Client: The target is a DUF427 domain-containing protein.

Target sequence: MPKAIWNGAVLAESDKCEIVENNYYFPPDAIKREFFKDSSTHTTCGWKGVASYYSVEVDGQVNKDAAWYYPTPKDAAKNIAGYIAFWKGVKVEA

Starting minibinder: MTQEEIDSVDANEFAEEMQRFLARMAEAGKGSGMAPEVLSELAYQLFKRRLAERLRRTGQLPQQ

A model of the two together, with the target as the first chain:
């Protein structure tokens, strides 16, 4: 079962992930919200739409913009609407 | 090749090829320090350019 782990904490766990561009996208109900902080960072992808970001905080340490998601993706990426993916040292174990 | 010609290509009609290319670029870019979604956009634009060039070379993309 896929898990996302950072700084000793399991941030997300699900067997319902979507895999897009070799990134695991976790369902929004699979993440532990207490570790996620809003971010004003956005990026644009021409086929997926506008990505929003979370920072991850574990034990007082912050990994800025370590998670991203598409709240209103374009049609081609609608299967990951609201799903969360990770980078910046967040380990995804499948 | 002009940006307008590149933008005219419907990459979704080539979705399997596109997804394989984008996945390979994402894997190759791990550890680069570049945000994955920035790399994704660059890879998407590169895919569209290469596809448009191929379609022009094979007579499947009208020239301006």
């Amino acid at each position: 079962m896929p898990k996302a782990i950072w700084n000793g904490a399991v941030l997300a766990e699900s067997d319902k992930c979507e895999i897009v561009e070799n990134n695991y996208y976790f369902p929004p109900d699979a993440i532990k919200r207490e570790f996620f902080k809003d971010s004003s960072t956005h990026t644009t992808c021409g086929w997926k739409g506008v990505a929003s970001y979370y920072s991850v905080e574990v034990d007082g340490q912050v990994n800025k913009d370590a998670a991203w998601y598409y709240p209103t993706p374009k049609d081609a990426a609608k299967n990951i609407a609201g799903y969360i993916a990770f980078w910046k040292g967040v380990k995804v174990e499948a | 090749m002009t940006q307008e010609e590149i933008d005219s290509v419907d990459a979704n009609e080539f979705a399997e090829e596109m997804q394989r290319f984008l996945a390979r670029m994402a894997e190759a870019g791990k550890g680069s320090g570049m945000a994955p979604e920035v790399l994704s956009e660059l890879a998407y634009q590169l895919f569209k350019r290469r596809l448009a060039e191929r379609l022009r070379r094979t007579g499947q993309l009208p020239q301006q």

Consultant: All structures and binding changes discussed here are computed predictions, not measurements.

Client: How does a binder with Lys30 to Val and Pro36 to Gly fare against the starting parent?

Consultant: It is predicted to fare far worse. In the parent, loop residue Lys30 only grazes target Asn22, while Pro36 in helix 3 rests against target Trp68 and Trp87. The variant has no reliable bound pose. Glycine removes a rigid, nonpolar ring that probably suits those tryptophans, though neither mutation is tested alone.

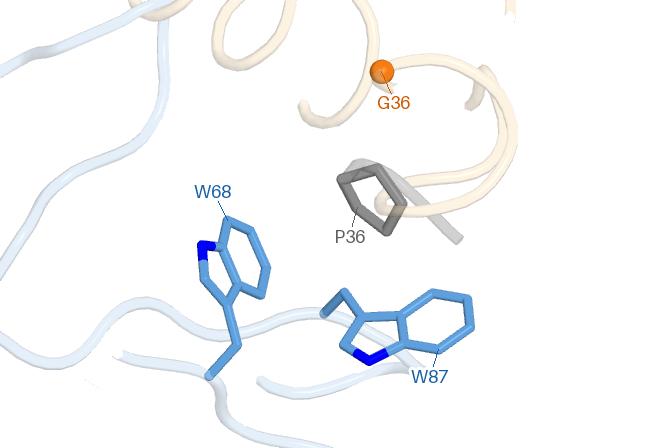
Pro36 to Gly, overlaid on the parent's pose near target Trp68 and Trp87, with the old side chain gray, the new residue orange and target residues blue. The close-ups each come from a single predicted structure, whose polar contacts are dashed; the text goes by what most predictions agree on, which may be fewer bonds.

Client: Would Leu22 to Ala with Glu37 to Asp raise or lower binding?

Consultant: Lower it, the prediction says. In helix 2, Ala22 keeps leucine's contact with target Glu21 but no longer reaches Trp47. In helix 3, Glu37 forms a salt bridge with target Lys48 and lies against Trp68. The shorter Asp37 loses both, keeps a hydrogen bond to target Tyr70, and adds others to Thr43 and the Thr44 backbone. Binder Val38 also meets target Thr43, while binder Ala26 leaves target Glu21. The new contacts apparently do not repay the lost reach.

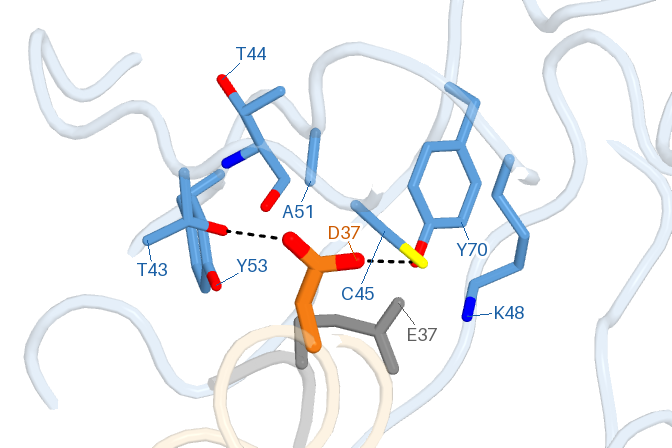
Glu37 to Asp among target Thr43, Thr44, Lys48 and Tyr70.

Client: Is the variant with Pro36 to Val and Glu41 to Trp a tighter or looser binder?

Consultant: Much looser, as modelled. The parent's Glu41, in helix 3, sits against target Cys45 and hydrogen-bonds to the Gly46 backbone. Tryptophan may be too bulky there, and valine may fit target Trp68 and Trp87 less well than proline. With no dependable pose, both ideas remain inferences.

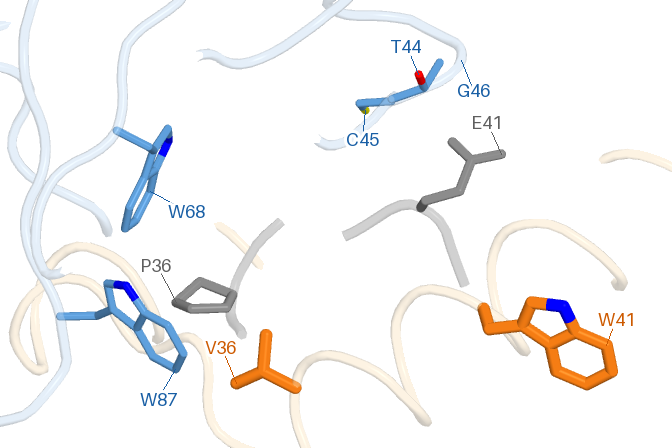
Pro36 to Val and Glu41 to Trp, overlaid on the parent's pose beside target Cys45, Gly46, Trp68 and Trp87.

Client: What is the expected effect of Glu37 to His with Ser40 to Glu?

Consultant: They are expected to diminish binding greatly, and the variant cannot be placed with confidence. The parent's Ser40, in helix 3, hydrogen-bonds to target Glu21 and Lys48. Glutamate there would put a negative charge beside Glu21, while histidine at binder position 37 gives up the charge that pairs with Lys48. Either could upset this polar network.

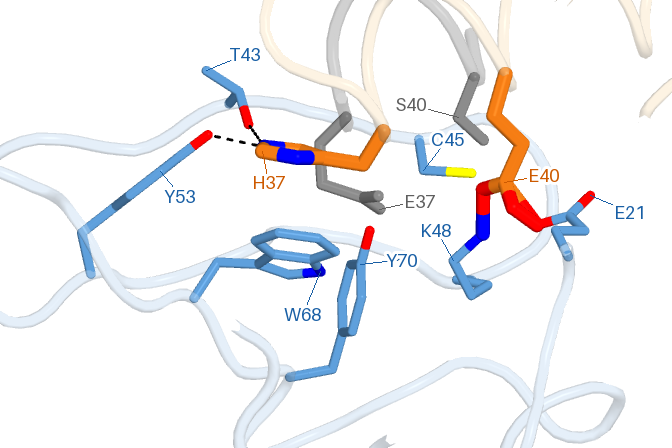
Glu37 to His and Ser40 to Glu near target Glu21, Lys48, Trp68 and Tyr70.

Client: Does Ser40 to Asn with Glu41 to Lys improve binding?

Consultant: No, predicted binding declines sharply, and no credible pose emerges. Asparagine can hydrogen-bond, but may not fit where serine links target Glu21 and Lys48. Lysine reverses the charge at binder position 41, and its side chain cannot accept a hydrogen bond from the target's Gly46 backbone.

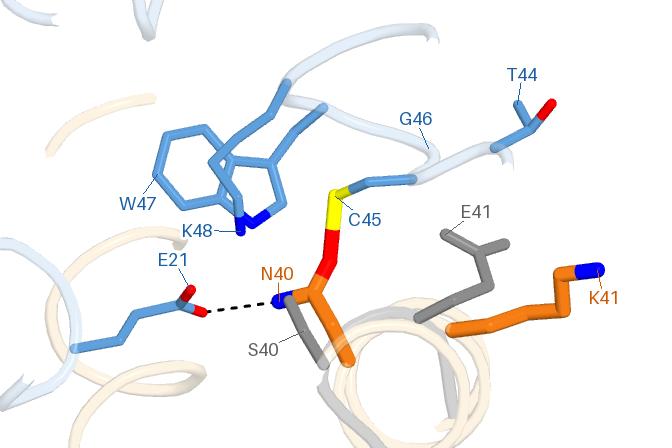
Ser40 to Asn and Glu41 to Lys beside target Glu21, Cys45, Gly46 and Lys48.

Client: How do Met18 to Phe and Tyr44 to Leu affect the favourability of binding?

Consultant: It goes down steeply in the prediction. The parent's Met18, in helix 2, and Tyr44, in helix 3, both lean on target Trp47, and the tyrosine also covers Gly46. The variant's placement is uncertain. Trading flexible methionine for a stiff ring, or flat tyrosine for branched leucine, may spoil the fit around that tryptophan.

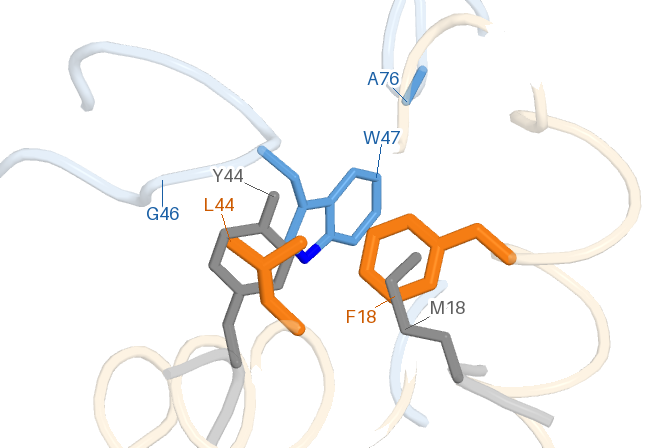
Met18 to Phe and Tyr44 to Leu around target Gly46 and Trp47.

Client: How does the variant with Asn12 to Thr and Glu13 to Ala fare?

Consultant: It is predicted to fare better, and becomes the parent. Both positions lie in a binder loop. Asn12 only brushes target Ala76, whereas Thr12 settles against it, plausibly because its methyl group suits that small nonpolar side chain. Position 13 has no lasting target contact before or after, so contacts cannot explain any share it has.

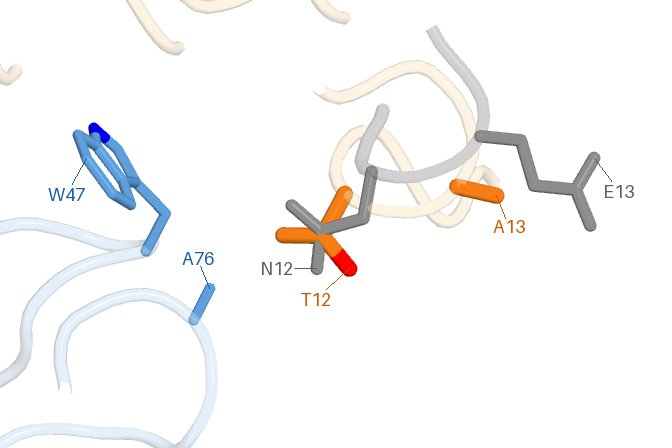
Asn12 to Thr and Glu13 to Ala, shown with target Trp47 and Ala76.

Client: Would Met34 to Gln with Ser40 to Glu raise or lower binding relative to this parent?

Consultant: Lower it, most likely by a lot, and no trustworthy pose is predicted. The binder's loop residue Met34 has only a glancing contact with target Trp87, whereas Ser40 bonds to target Glu21 and Lys48. Glutamate at position 40 again accompanies a large loss, suggesting crowding or repulsion, although it is never the sole mutation.

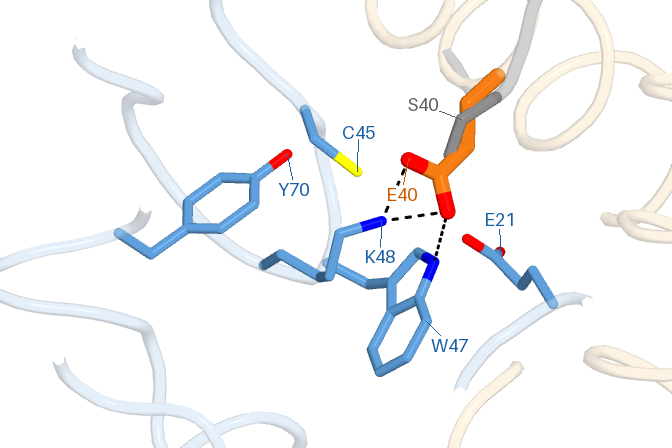
Ser40 to Glu beside target Glu21, Trp47 and Lys48.

Client: Do Phe14 to Tyr and Ala15 to Tyr make a tighter or looser binder?

Consultant: Tighter, by prediction, and both carry forward. Loop position 14 makes no sustained target contact with either ring. In helix 2, Ala15 makes none either, but the longer Tyr15 just reaches target Trp47 and Ala76. Covering that nonpolar patch may help, though such light contact is a thin explanation.

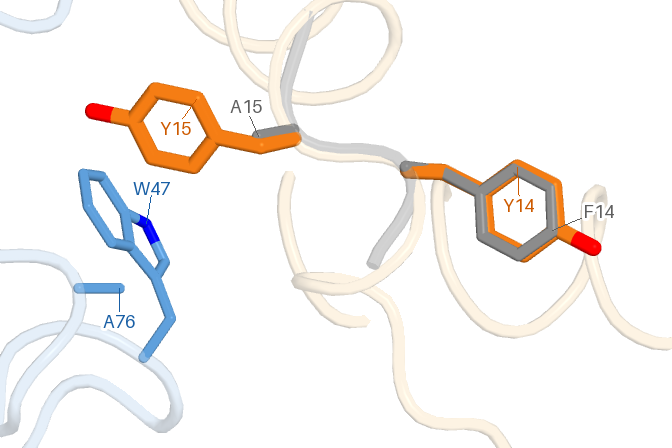
Phe14 to Tyr and Ala15 to Tyr, shown with target Trp47 and Ala76.

Client: What should I expect from Pro36 to Ala with Tyr44 to Phe?

Consultant: They are expected to diminish binding greatly. Ala36 still touches target Trp68 but loses Trp87. Phe44 retains tyrosine's contacts with target Gly46 and Trp47. The contacts therefore point toward the missing proline ring, although losing the tyrosine hydroxyl could also matter.

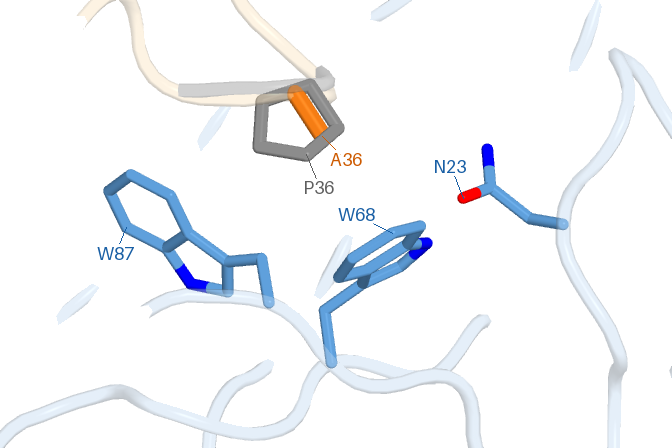
Pro36 to Ala beside target Trp68 and Trp87.

Client: Does the variant with Thr12 to Val and Ala35 to Tyr have improved binding?

Consultant: Yes, computed binding improves, making this the parent. Val12 keeps threonine's contact with target Ala76. In the loop before helix 3, Ala35 touches only target Trp87, but Tyr35 also spreads over Thr41, Tyr53 and Asp65, hydrogen-bonding to the aspartate. A ring with a polar tip seems well suited to this mixed surface, though its contribution is not isolated. Elsewhere, binder Tyr15 settles onto target Trp47, and target Glu21 gains packing from binder Ala23 and a backbone hydrogen bond from binder Gln19.

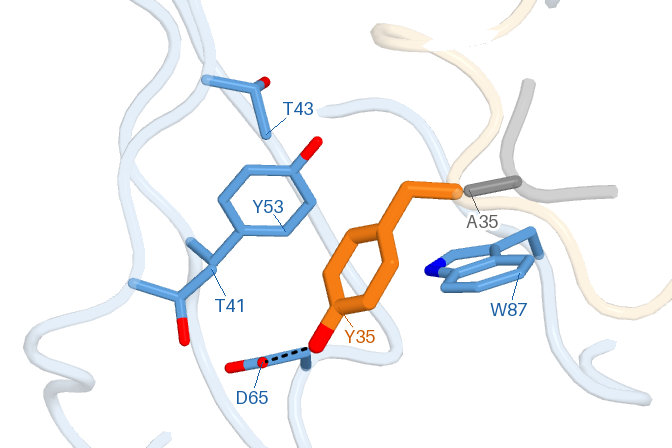
Ala35 to Tyr among target Thr41, Tyr53, Asp65 and Trp87.

Client: What happens to the favourability of binding with Glu41 to Gln and Tyr44 to Arg?

Consultant: It is predicted to fall a long way, leaving no well-defined pose. The parent's Glu41 and Tyr44 together cover the target from Cys45 to Trp47. Glutamine keeps the size of glutamate but drops its charge, while arginine replaces an aromatic face with a flexible cation. Either might weaken the hold on that stretch.

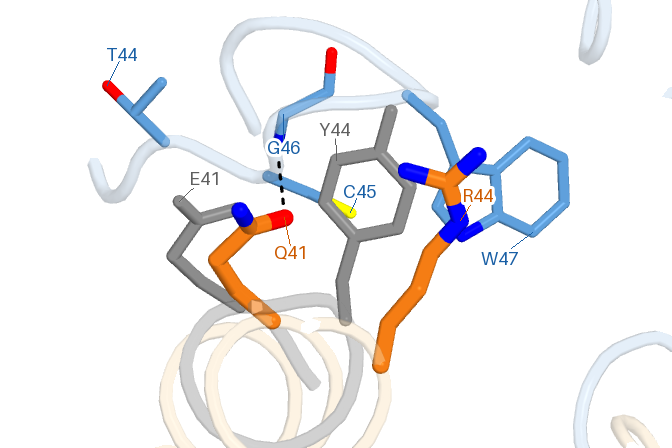
Glu41 to Gln and Tyr44 to Arg along target Cys45, Gly46 and Trp47.

Client: How does Tyr15 to Phe with Ala23 to Ser fare?

Consultant: About equally in the prediction, so the parent stays. Phe15 lies against target Trp47 as tyrosine does, and Ser23, in helix 2, preserves alanine's contact with target Glu21. Binder Gln19 loses its hydrogen bond to that glutamate's backbone. This suggests that neither the bond nor the Tyr15 hydroxyl is essential.

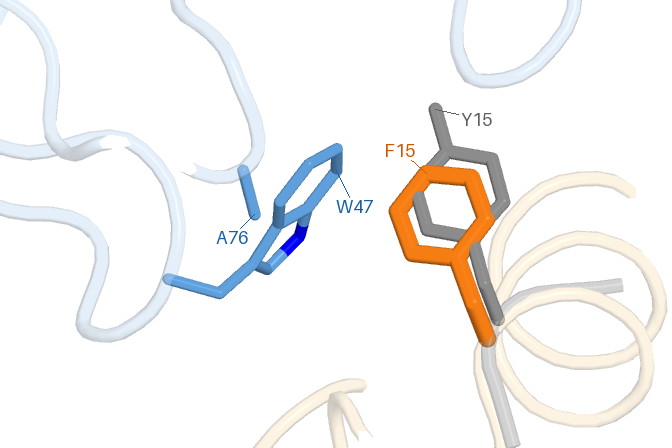
Tyr15 to Phe near target Trp47 and Ala76.

Client: Would Gln19 to Lys with Pro36 to Leu raise or lower binding?

Consultant: Lower it greatly, according to the prediction, which cannot place the variant reliably. The parent's Gln19, in helix 2, touches target Trp47 and bonds to the Glu21 backbone. Since that bond seems dispensable, suspicion falls more on replacing the compact proline against target Trp68 and Trp87, though lysine may carry its own cost.

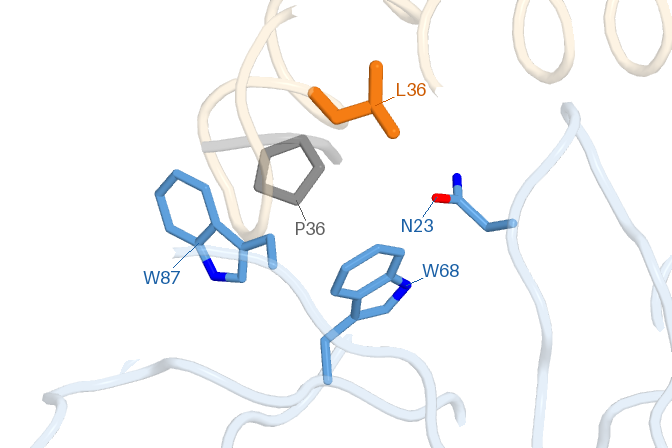
Pro36 to Leu, overlaid on the parent's pose near target Trp68 and Trp87.

Client: Is binding tighter or looser with Gly33 to Met and Glu37 to Val?

Consultant: Looser, as modelled. Binder loop position 33 only skims target Trp87 either way. Val37 nestles among target Thr43, Thr44, Cys45, Ala51, Trp68 and Tyr70, but lacks glutamate's salt bridge to Lys48 and hydrogen bonds to Trp68 and Tyr70. Binder Tyr15 also loses its packing against target Trp47, while target Glu21 loses its bond to binder Gln19 and gains contact with binder Ala26. Broader packing seemingly does not replace the polar interactions.

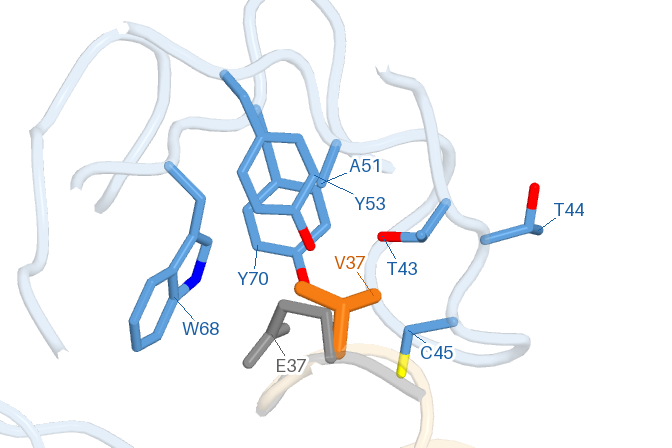
Glu37 to Val among target Thr43, Cys45, Ala51, Trp68 and Tyr70.

Client: What is the expected effect of Glu37 to Gln with Tyr44 to Met?

Consultant: They are expected to diminish binding greatly. Gln37 hydrogen-bonds to target Lys48 and Tyr70, but the salt bridge and the bond to Trp68 disappear. Met44 keeps target Trp47 and loses Gly46. Binder Glu41 also stops packing against target Cys45, although binder Tyr35 picks up target Thr43. The lost charge and the lost ring may both contribute.

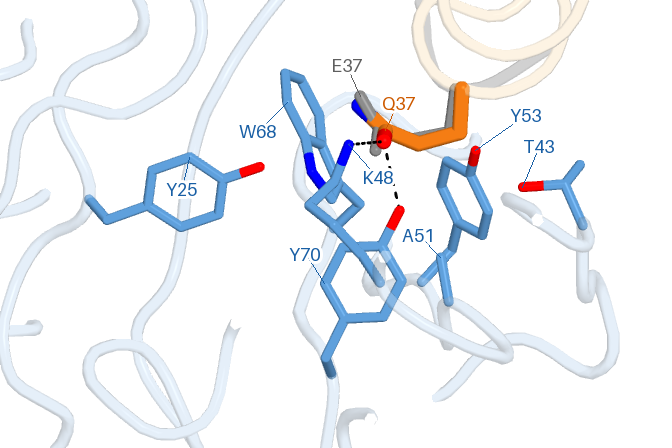
Glu37 to Gln beside target Lys48, Trp68 and Tyr70.

Client: Which design comes out best overall?

Consultant: The current parent, which differs from the start by Asn12 to Val, Glu13 to Ala, Phe14 to Tyr, Ala15 to Tyr and Ala35 to Tyr. Its predicted binding is far better, and its interface is confidently modelled.

Final sequence: MTQEEIDSVDAVAYYEEMQRFLARMAEAGKGSGMYPEVLSELAYQLFKRRLAERLRRTGQLPQQ

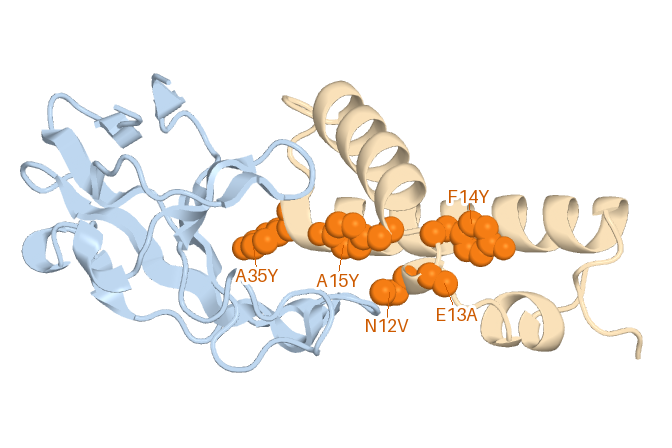
The whole final complex, with the target pale blue, the binder pale orange and side chains that differ from the start as orange spheres.

Client: What does this target want from a binder?

Consultant: The predictions favor keeping the binding face of helix 3. That means compact Pro36 against target Trp68 and Trp87, and long, acidic Glu37 reaching target Lys48, Trp68 and Tyr70, despite the like charge of Glu21 nearby. It also means small, polar Ser40 linking target Glu21 and Lys48, Glu41 at target Cys45 and the Gly46 backbone, and aromatic Tyr44 over target Gly46 and Trp47. From helix 2, Met18 and Leu22 give that tryptophan nonpolar cover.

Around this core, they favor added packing: threonine or valine at binder position 12 by target Ala76, an aromatic ring at 15 by target Trp47, and tyrosine at 35 reaching target Tyr53 and Asp65.

They disfavor replacing the binder's Pro36, Glu41 or Tyr44, shortening or neutralizing Glu37, and putting a larger or acidic residue in place of Ser40. Because the mutations all come in pairs, each preference at a single position remains an inference.